Mutations in a minibinder against an archaeal homeodomain protein

The target is an archaeal protein containing a phBC6A51-type homeodomain, and the sequence used may cover only one domain. Its site is mostly helical, with aromatic and aliphatic side chains bordered by charged, largely acidic ones.

Target sequence: MEPKDEVNKVEEWIEENPLARVLLEKSGLDKGVLKTLLLYYWSEDVTFEGLAQRLDLKKPGAWKRWRKGLDTIIQSFYTIELAVYSGILDAETAKLLAEDLQDYVELTEEEGDLEAIRDRLEKRMVELKGQGF

Starting design, a 93-residue minibinder: NLGYVRLVVDVFREYFSERVKNAHLVPSAEHAERAIGVAEAWLDFVKVVLRRVEAALEREPGNPKIKQLVRDLREVIGLAEELIGKLEEIRDS

Predicted complex (target, then binder):
Amino acid sequence: MEPKDEVNKVEEWIEENPLARVLLEKSGLDKGVLKTLLLYYWSEDVTFEGLAQRLDLKKPGAWKRWRKGLDTIIQSFYTIELAVYSGILDAETAKLLAEDLQDYVELTEEEGDLEAIRDRLEKRMVELKGQGF
Amino acid sequence: NLGYVRLVVDVFREYFSERVKNAHLVPSAEHAERAIGVAEAWLDFVKVVLRRVEAALEREPGNPKIKQLVRDLREVIGLAEELIGKLEEIRDS
């Protein structure tokens, strides 16, 4: 896939996906950082030189955006651990979240069916609402 | 596409590596038990990712990029197991 087509694909996904925009707004990421992560991780072979080309940046600038994105994700894991460590979040709830991630990986491998993934999400949301969340 | 695997490696190598360095700061068996629970949850997730990458390697046995991902994931698992071992010593002391 050509670098220009990769950039267009990322930009289209962000603009055409209302849930992605809601999640972005509520996250610690900004659009430029999210775009950087998607360009870097949606491909197997993107180097920082290639990332810089796609972003129309110099290599250090591309690296800094990537570093910021990675740090934001890592910070979220520390936030969850801190909540469990302090006792304000039940360790079993954290375990359920981890199991959801495991389920997504296994579901995409076995079926590759977006409908099955959506059904799993809807079922979990019903279960959480029934528990008063 | 295995691009997300590189993200998993990047995140958890750094996370577990740092947690190993500061595991000694945990002051009690109760706090250690909570930290073990979290670490085990993420270790289990990384193992699921490793299983998927190992399956991909069986389909392409000579692929050096997939071989490298397997090695990286096993390194991450090693760090997680090291962290858990340190926390278990605190819990059991």

All structures here are computed, and each effect is estimated from the modelled interface rather than measured. Every step mutates the binder and is compared with the best design so far.

Step 1 puts phenylalanine in place of both Asn1, which hydrogen-bonds to the backbone of target Trp42, and Ala55, which makes no lasting contact. The pair is predicted to weaken binding. Neither ring settles on the target, so the lost hydrogen bond may go uncompensated.

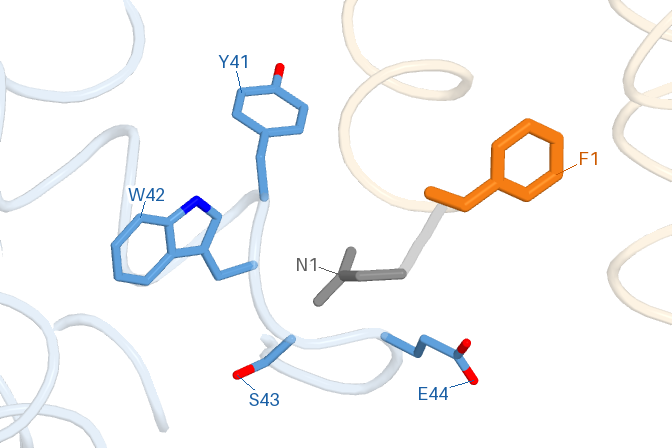
Phenylalanine in place of Asn1 near target Tyr41, Trp42 and Glu44, with the old side chain gray, the new one orange and target residues blue. Throughout, dashed lines are the polar contacts of just the one model drawn; the discussion ignores those that don't recur across predictions.

Step 2 introduces histidine in place of Gly3, leucine in place of His31 and histidine in place of Arg52. The old residues respectively graze target Tyr41, lie against Tyr85 and rest on Glu109. The result is a predicted gain, and all three are carried forward. His3 meets target Trp42, Leu31 stays on Tyr85, and His52 spans Val105, Glu106 and Glu109. Broader packing may be responsible, though no mutation can be credited alone.

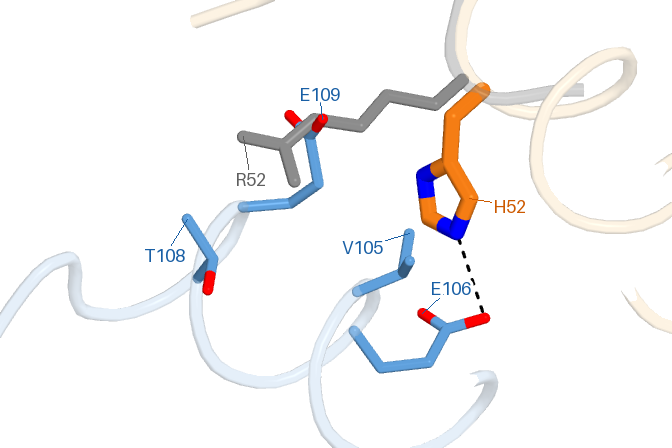
Histidine in place of Arg52, with target Val105, Glu106 and Glu109.

In step 3, phenylalanine goes in place of Leu7, which touches target Tyr41 and Ile73, and arginine in place of Val26, which touches Tyr85. Predicted binding diminishes. Phe7 finds no new partners, Arg26 leaves the target, and binder Val11 loses target Ile74. Lost nonpolar contact is a plausible cause, although binder Pro27 now reaches Tyr85.

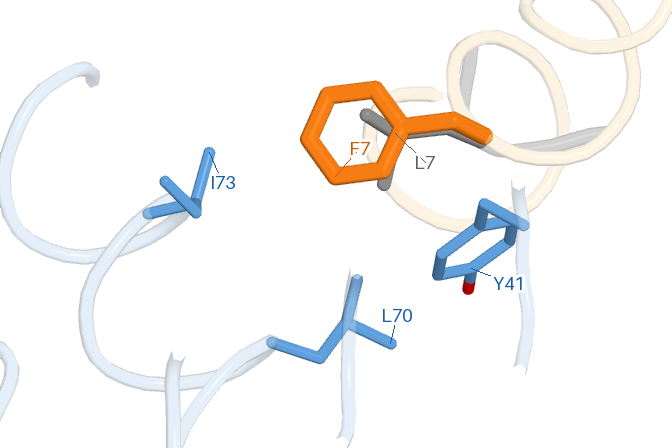
Phenylalanine in place of Leu7, with target Tyr41, Leu70 and Ile73.

Step 4 places asparagine at Tyr15, methionine at Val26 and arginine at His52. Tyr15 lies on target Phe77 and Tyr78 and hydrogen-bonds to Glu81, while the other two contact Tyr85 and the Val105–Glu109 stretch. A large predicted loss follows. Met26 and Arg52 keep those partners, but Asn15 retains only the hydrogen bond and binder Arg19 leaves Tyr78, suggesting that the aromatic patch needs covering.

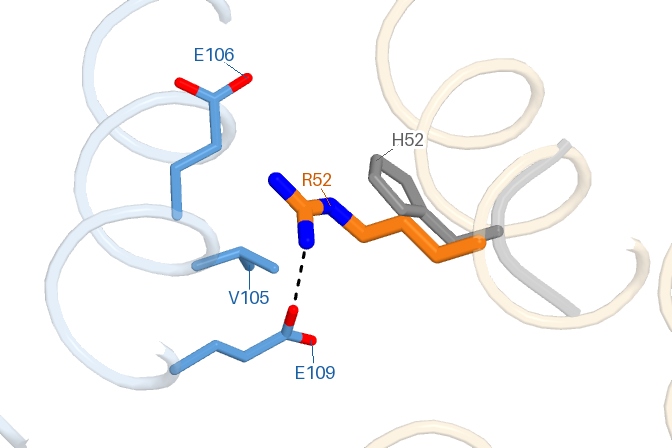
Arginine in place of His52, with target Val105, Glu106 and Glu109.

Step 5 has histidine in place of Tyr4, arginine in place of Leu31 and isoleucine in place of Ala41. Tyr4 contacts target Val105 and hydrogen-bonds to Glu109, Leu31 contacts Tyr85, and Ala41 contacts Lys95. The set is predicted to destabilize the complex greatly. Ile41 adds target Ala94 and Arg31 hydrogen-bonds to the Tyr85 backbone, but His4 only brushes Glu109. Losing the tyrosine's contacts or putting a charge against Tyr85 could be costly.

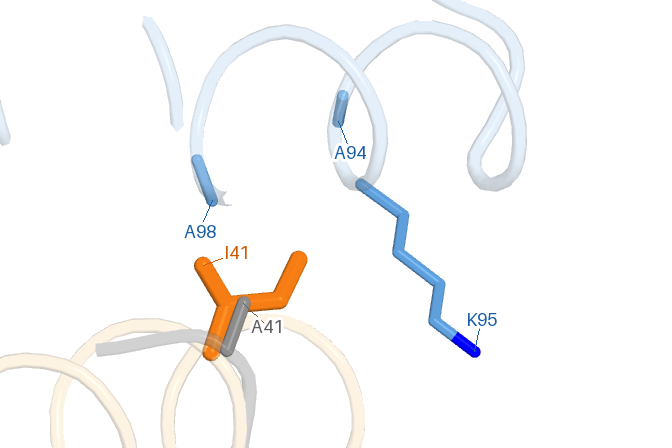
Isoleucine in place of Ala41, with target Ala94, Lys95 and Ala98.

Step 6 tries isoleucine in place of Val48, which rests on target Gln102, and glutamate in place of Lys65, which forms a salt bridge with Asp45. These are predicted to diminish binding. Ile48 keeps the same partner, whereas Glu65 gives up the bridge and sits near target Glu44, where like charges probably repel.

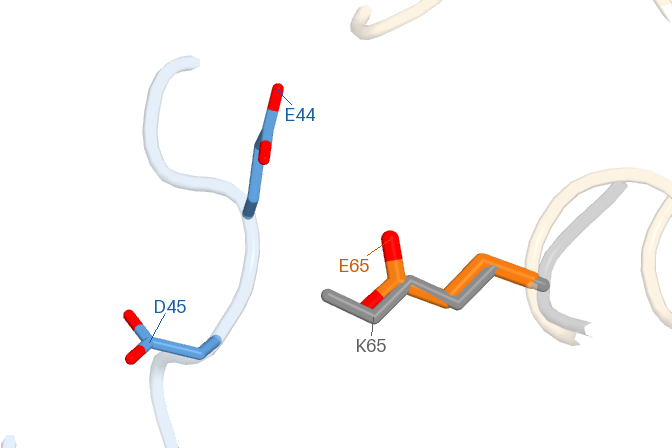
Glutamate in place of Lys65, with target Glu44 and Asp45.

Step 7 puts glycine in place of Asn1, now just grazing target Glu109, and of Pro61, which has no steady contact. It also puts arginine in place of Lys65, the partner of target Asp45. Predicted binding is essentially unchanged. Gly1 skims target Thr108 and Arg65 skims Glu44 and Asp45, so a positive charge nearby may suffice without a firm bridge.

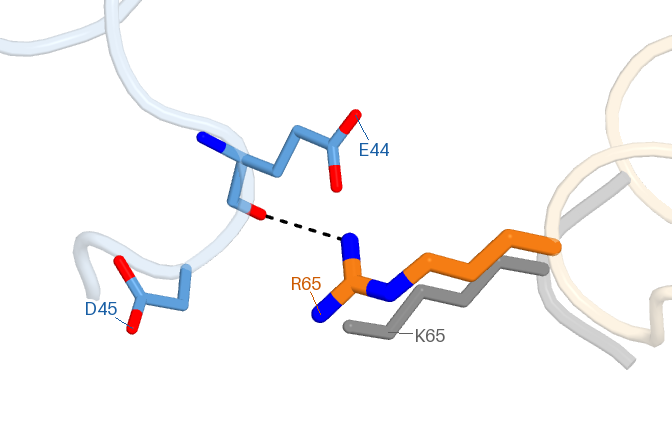
Arginine in place of Lys65, with target Glu44 and Asp45.

Step 8 combines glutamate at Leu31, leucine at binder Trp42 and methionine at Lys65. Leu31 touches target Tyr85, the tryptophan covers Phe77, Ile80 and Ala98, and Lys65 pairs with Asp45. Binding is predicted to weaken sharply. Leu42 reaches only Phe77, Glu31 brings a charge against Tyr85, and Met65 touches Glu44 with no salt bridge. An underfilled hydrophobic surface likely contributes.

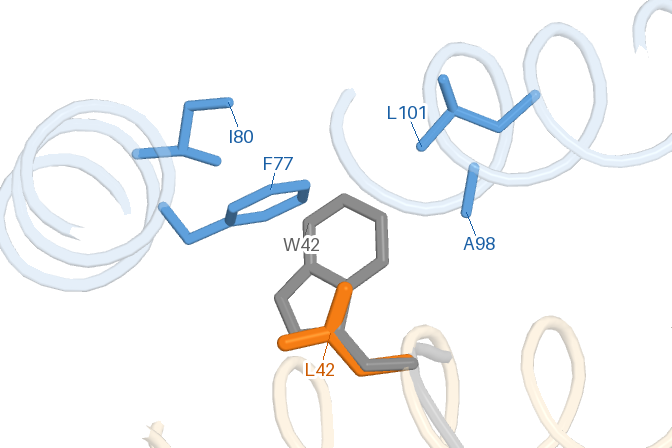
Leucine in place of binder Trp42, with target Phe77, Ile80, Ala98 and Leu101.

Step 9 sets arginine in place of Glu18, phenylalanine in place of Arg19 and isoleucine in place of Leu31. Glu18 brushes target Tyr78, Arg19 lies on Tyr78 and forms a salt bridge with Glu81, and Leu31 meets Tyr85. The predicted loss is large. Ile31 holds its contact, but Phe19 cannot pair with Glu81, Arg18 approaches target Arg67, and binder residues 3, 7 and 11 shed contacts. Poorer charge matching may unsettle the first helix.

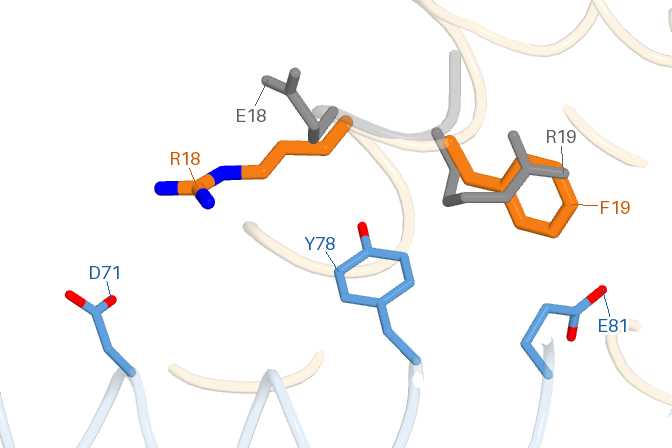
Phenylalanine in place of Arg19 and arginine in place of Glu18, with target Asp71, Tyr78 and Glu81.

Step 10 restores glycine in place of His3, which touches target Trp42, and adds arginine in place of Gln68, which has no stable partner. The prediction hardly moves. Gly3 grazes target Tyr41, Arg68 stays free, and binder Arg6 picks up Tyr40. The His3 contact therefore seems dispensable.

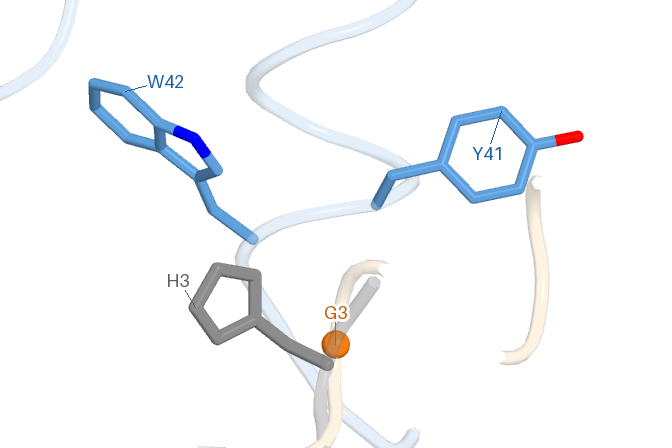
Glycine in place of His3, with target Tyr41 and Trp42.

Step 11 brings phenylalanine in place of Val48, on target Gln102, and lysine in place of His52, on Val105, Glu106 and Glu109. Together they are predicted to boost binding, and both are kept. Phe48 covers Gln102, Val105 and Glu106, while Lys52 forms salt bridges with both glutamates. The ring probably fills space that valine leaves open while lysine complements the acidic surface, though their shares are unresolved.

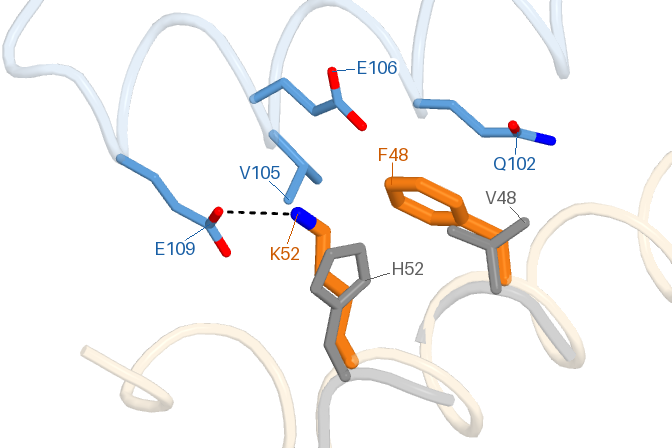
Lysine in place of His52 and phenylalanine in place of Val48, with target Gln102, Val105, Glu106 and Glu109.

In step 12, aspartate goes in place of Tyr4, which lies on target Val105, and tyrosine in place of Phe48, which spans Gln102, Val105 and Glu106. The outcome is a predicted loss. Tyr48 hydrogen-bonds to the Gln102 backbone but lets go of Glu106, and Asp4 scarcely reaches Val105. The new bond apparently cannot make up for these changes in packing.

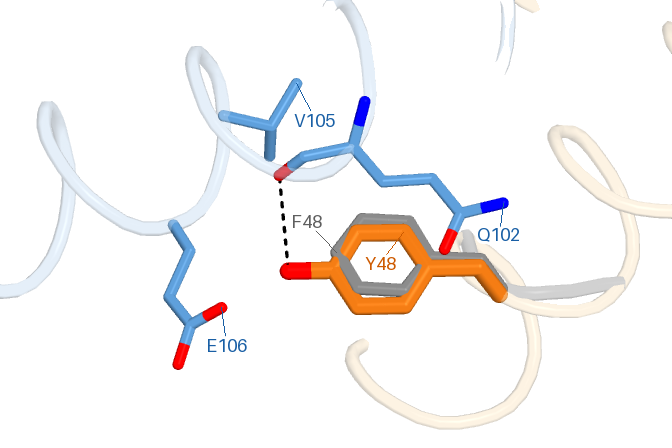
Tyrosine in place of Phe48, with target Gln102, Val105 and Glu106.

Step 13 uses arginine in place of Tyr15, the partner of target Phe77, Tyr78 and Glu81, and leucine in place of Glu18, at the edge of Tyr78. This is predicted to destabilize the complex severely. Arg15 keeps both rings and forms a salt bridge with Glu81, and Leu18 settles on Tyr78, so local contacts do not explain the result. Binder Val11, Val26 and Arg34 each lose packing, perhaps reflecting a shifted fit.

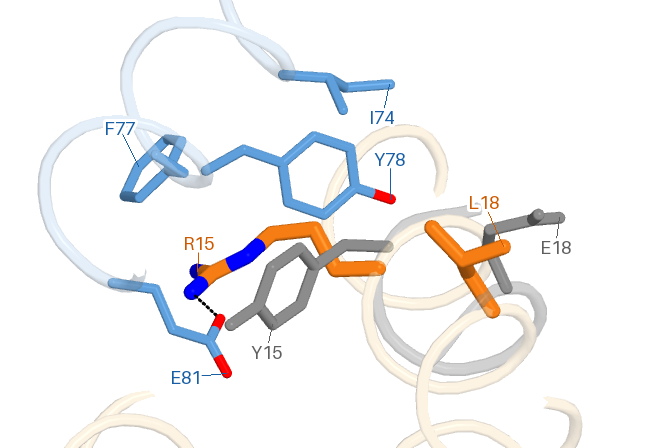
Arginine in place of Tyr15 and leucine in place of Glu18, with target Ile74, Phe77, Tyr78 and Glu81.

Step 14 puts alanine in place of Leu7, which contacts target Tyr41 and Ile73, and leucine in place of Tyr15, which contacts Phe77, Tyr78 and Glu81. Predicted binding stays about level, and neither is retained. Ala7 keeps only Tyr41 and Leu15 only Phe77. Such tolerance is surprising, but a sizeable nonpolar group on Phe77 may be the main requirement at position 15.

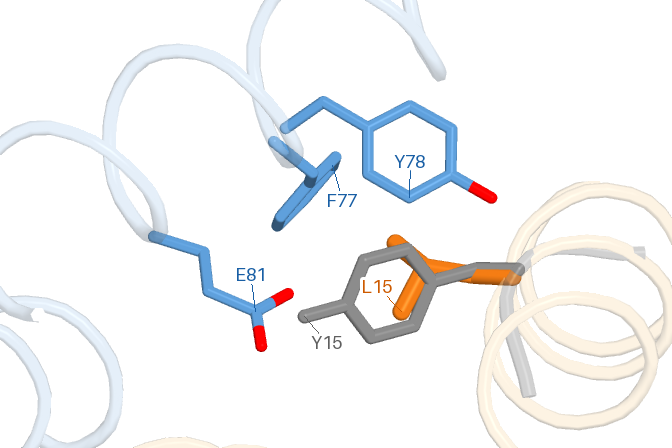
Leucine in place of Tyr15, with target Phe77, Tyr78 and Glu81.

Step 15 tests glycine in place of Asn1, which skims target Glu109, and serine in place of Phe48, which covers Gln102, Val105 and Glu106. The complex is predicted to be less stable. Gly1 has no steady contact, and Ser48 touches only Gln102. Because glycine was tolerated in step 7, the missing ring is the likelier cause.

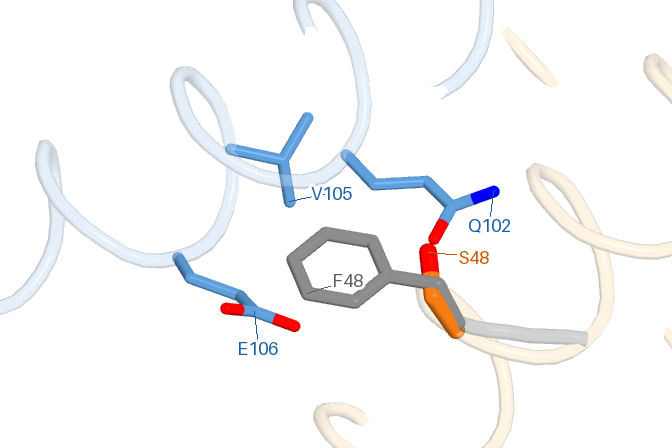
Serine in place of Phe48, with target Gln102, Val105 and Glu106.

Step 16 places serine at Tyr15, histidine at Leu31 and arginine at Lys65. Tyr15 engages target Phe77, Tyr78 and Glu81, Leu31 meets Tyr85, and Lys65 now bridges both Glu44 and Asp45. Predicted binding drops steeply. His31 stays on Tyr85 and Arg65 still pairs with Asp45, but Ser15 merely grazes Tyr78. Uncovering Phe77 is a likely contributor, as in step 4.

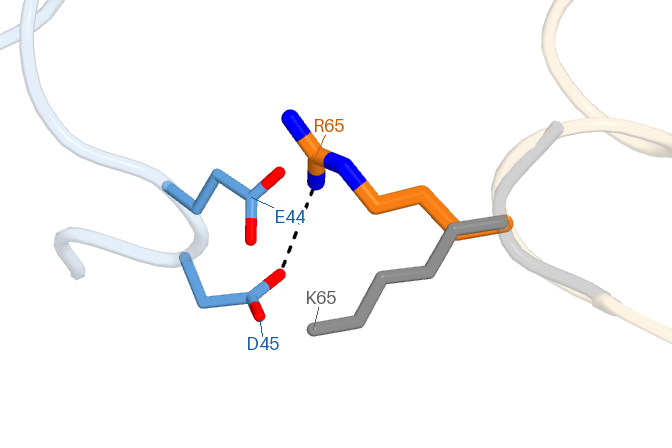
Arginine in place of Lys65, with target Glu44 and Asp45.

Step 17 puts arginine in place of both Lys52, which bridges target Glu106 and Glu109, and Lys65, which bridges Glu44 and Asp45. No appreciable change is predicted, and the lysines stay. Arg52 pairs with Glu109 and Arg65 with Glu44, suggesting that either basic residue can serve.

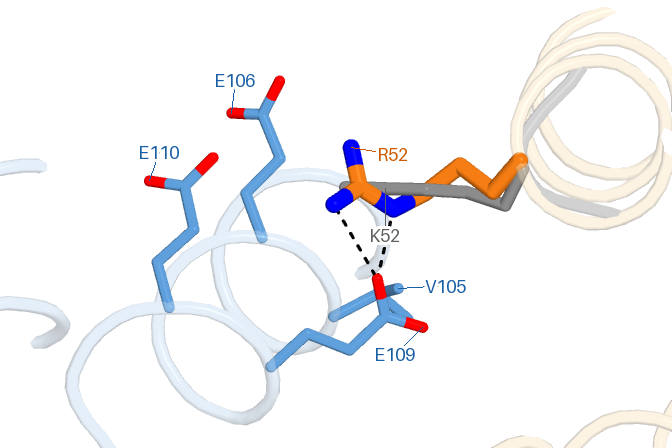
Arginine in place of Lys52, with target Val105, Glu106 and Glu109.

The best design overall comes from step 11. It carries His3, Leu31, Phe48 and Lys52 and is predicted to bind more strongly than the starting design, with a confidently modelled interface.

Final design: NLHYVRLVVDVFREYFSERVKNAHLVPSAELAERAIGVAEAWLDFVKFVLRKVEAALEREPGNPKIKQLVRDLREVIGLAEELIGKLEEIRDS

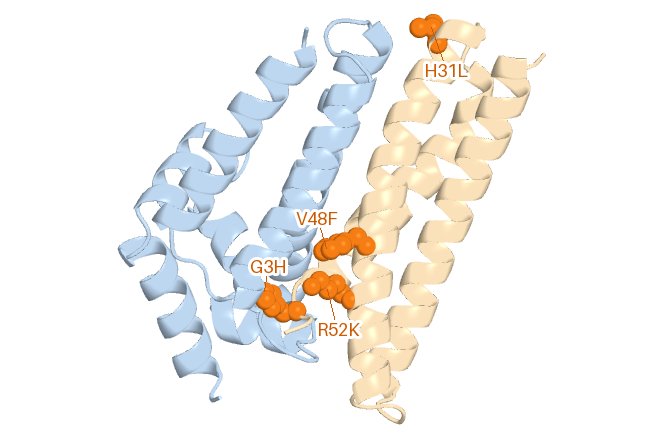
The final complex, with the target pale blue, the binder pale orange and side chains that differ from the start as orange spheres.

The predictions favor broad nonpolar coverage of this target, with basic residues at its acidic edges. On the binder, this means tyrosine or leucine at position 15 over target Phe77, tryptophan at 42 over Phe77, Ile80 and Ala98, and tyrosine at 4 and phenylalanine at 48 against Val105. Val26 and Leu31 suit target Tyr85. Binder Val11, Phe12, Val38 and Phe45 also line the interface but are never varied.

For charge, the predictions favor arginine at binder position 19 beside target Glu81, and lysine or arginine at 52 beside Glu106 and Glu109 and at 65 beside Glu44 and Asp45. They disfavor small polar or charged residues at 15, smaller side chains at 4, 42 and 48, an acid at 65, and a positive charge at 18 near target Arg67. These preferences are inferences, since every step combines mutations.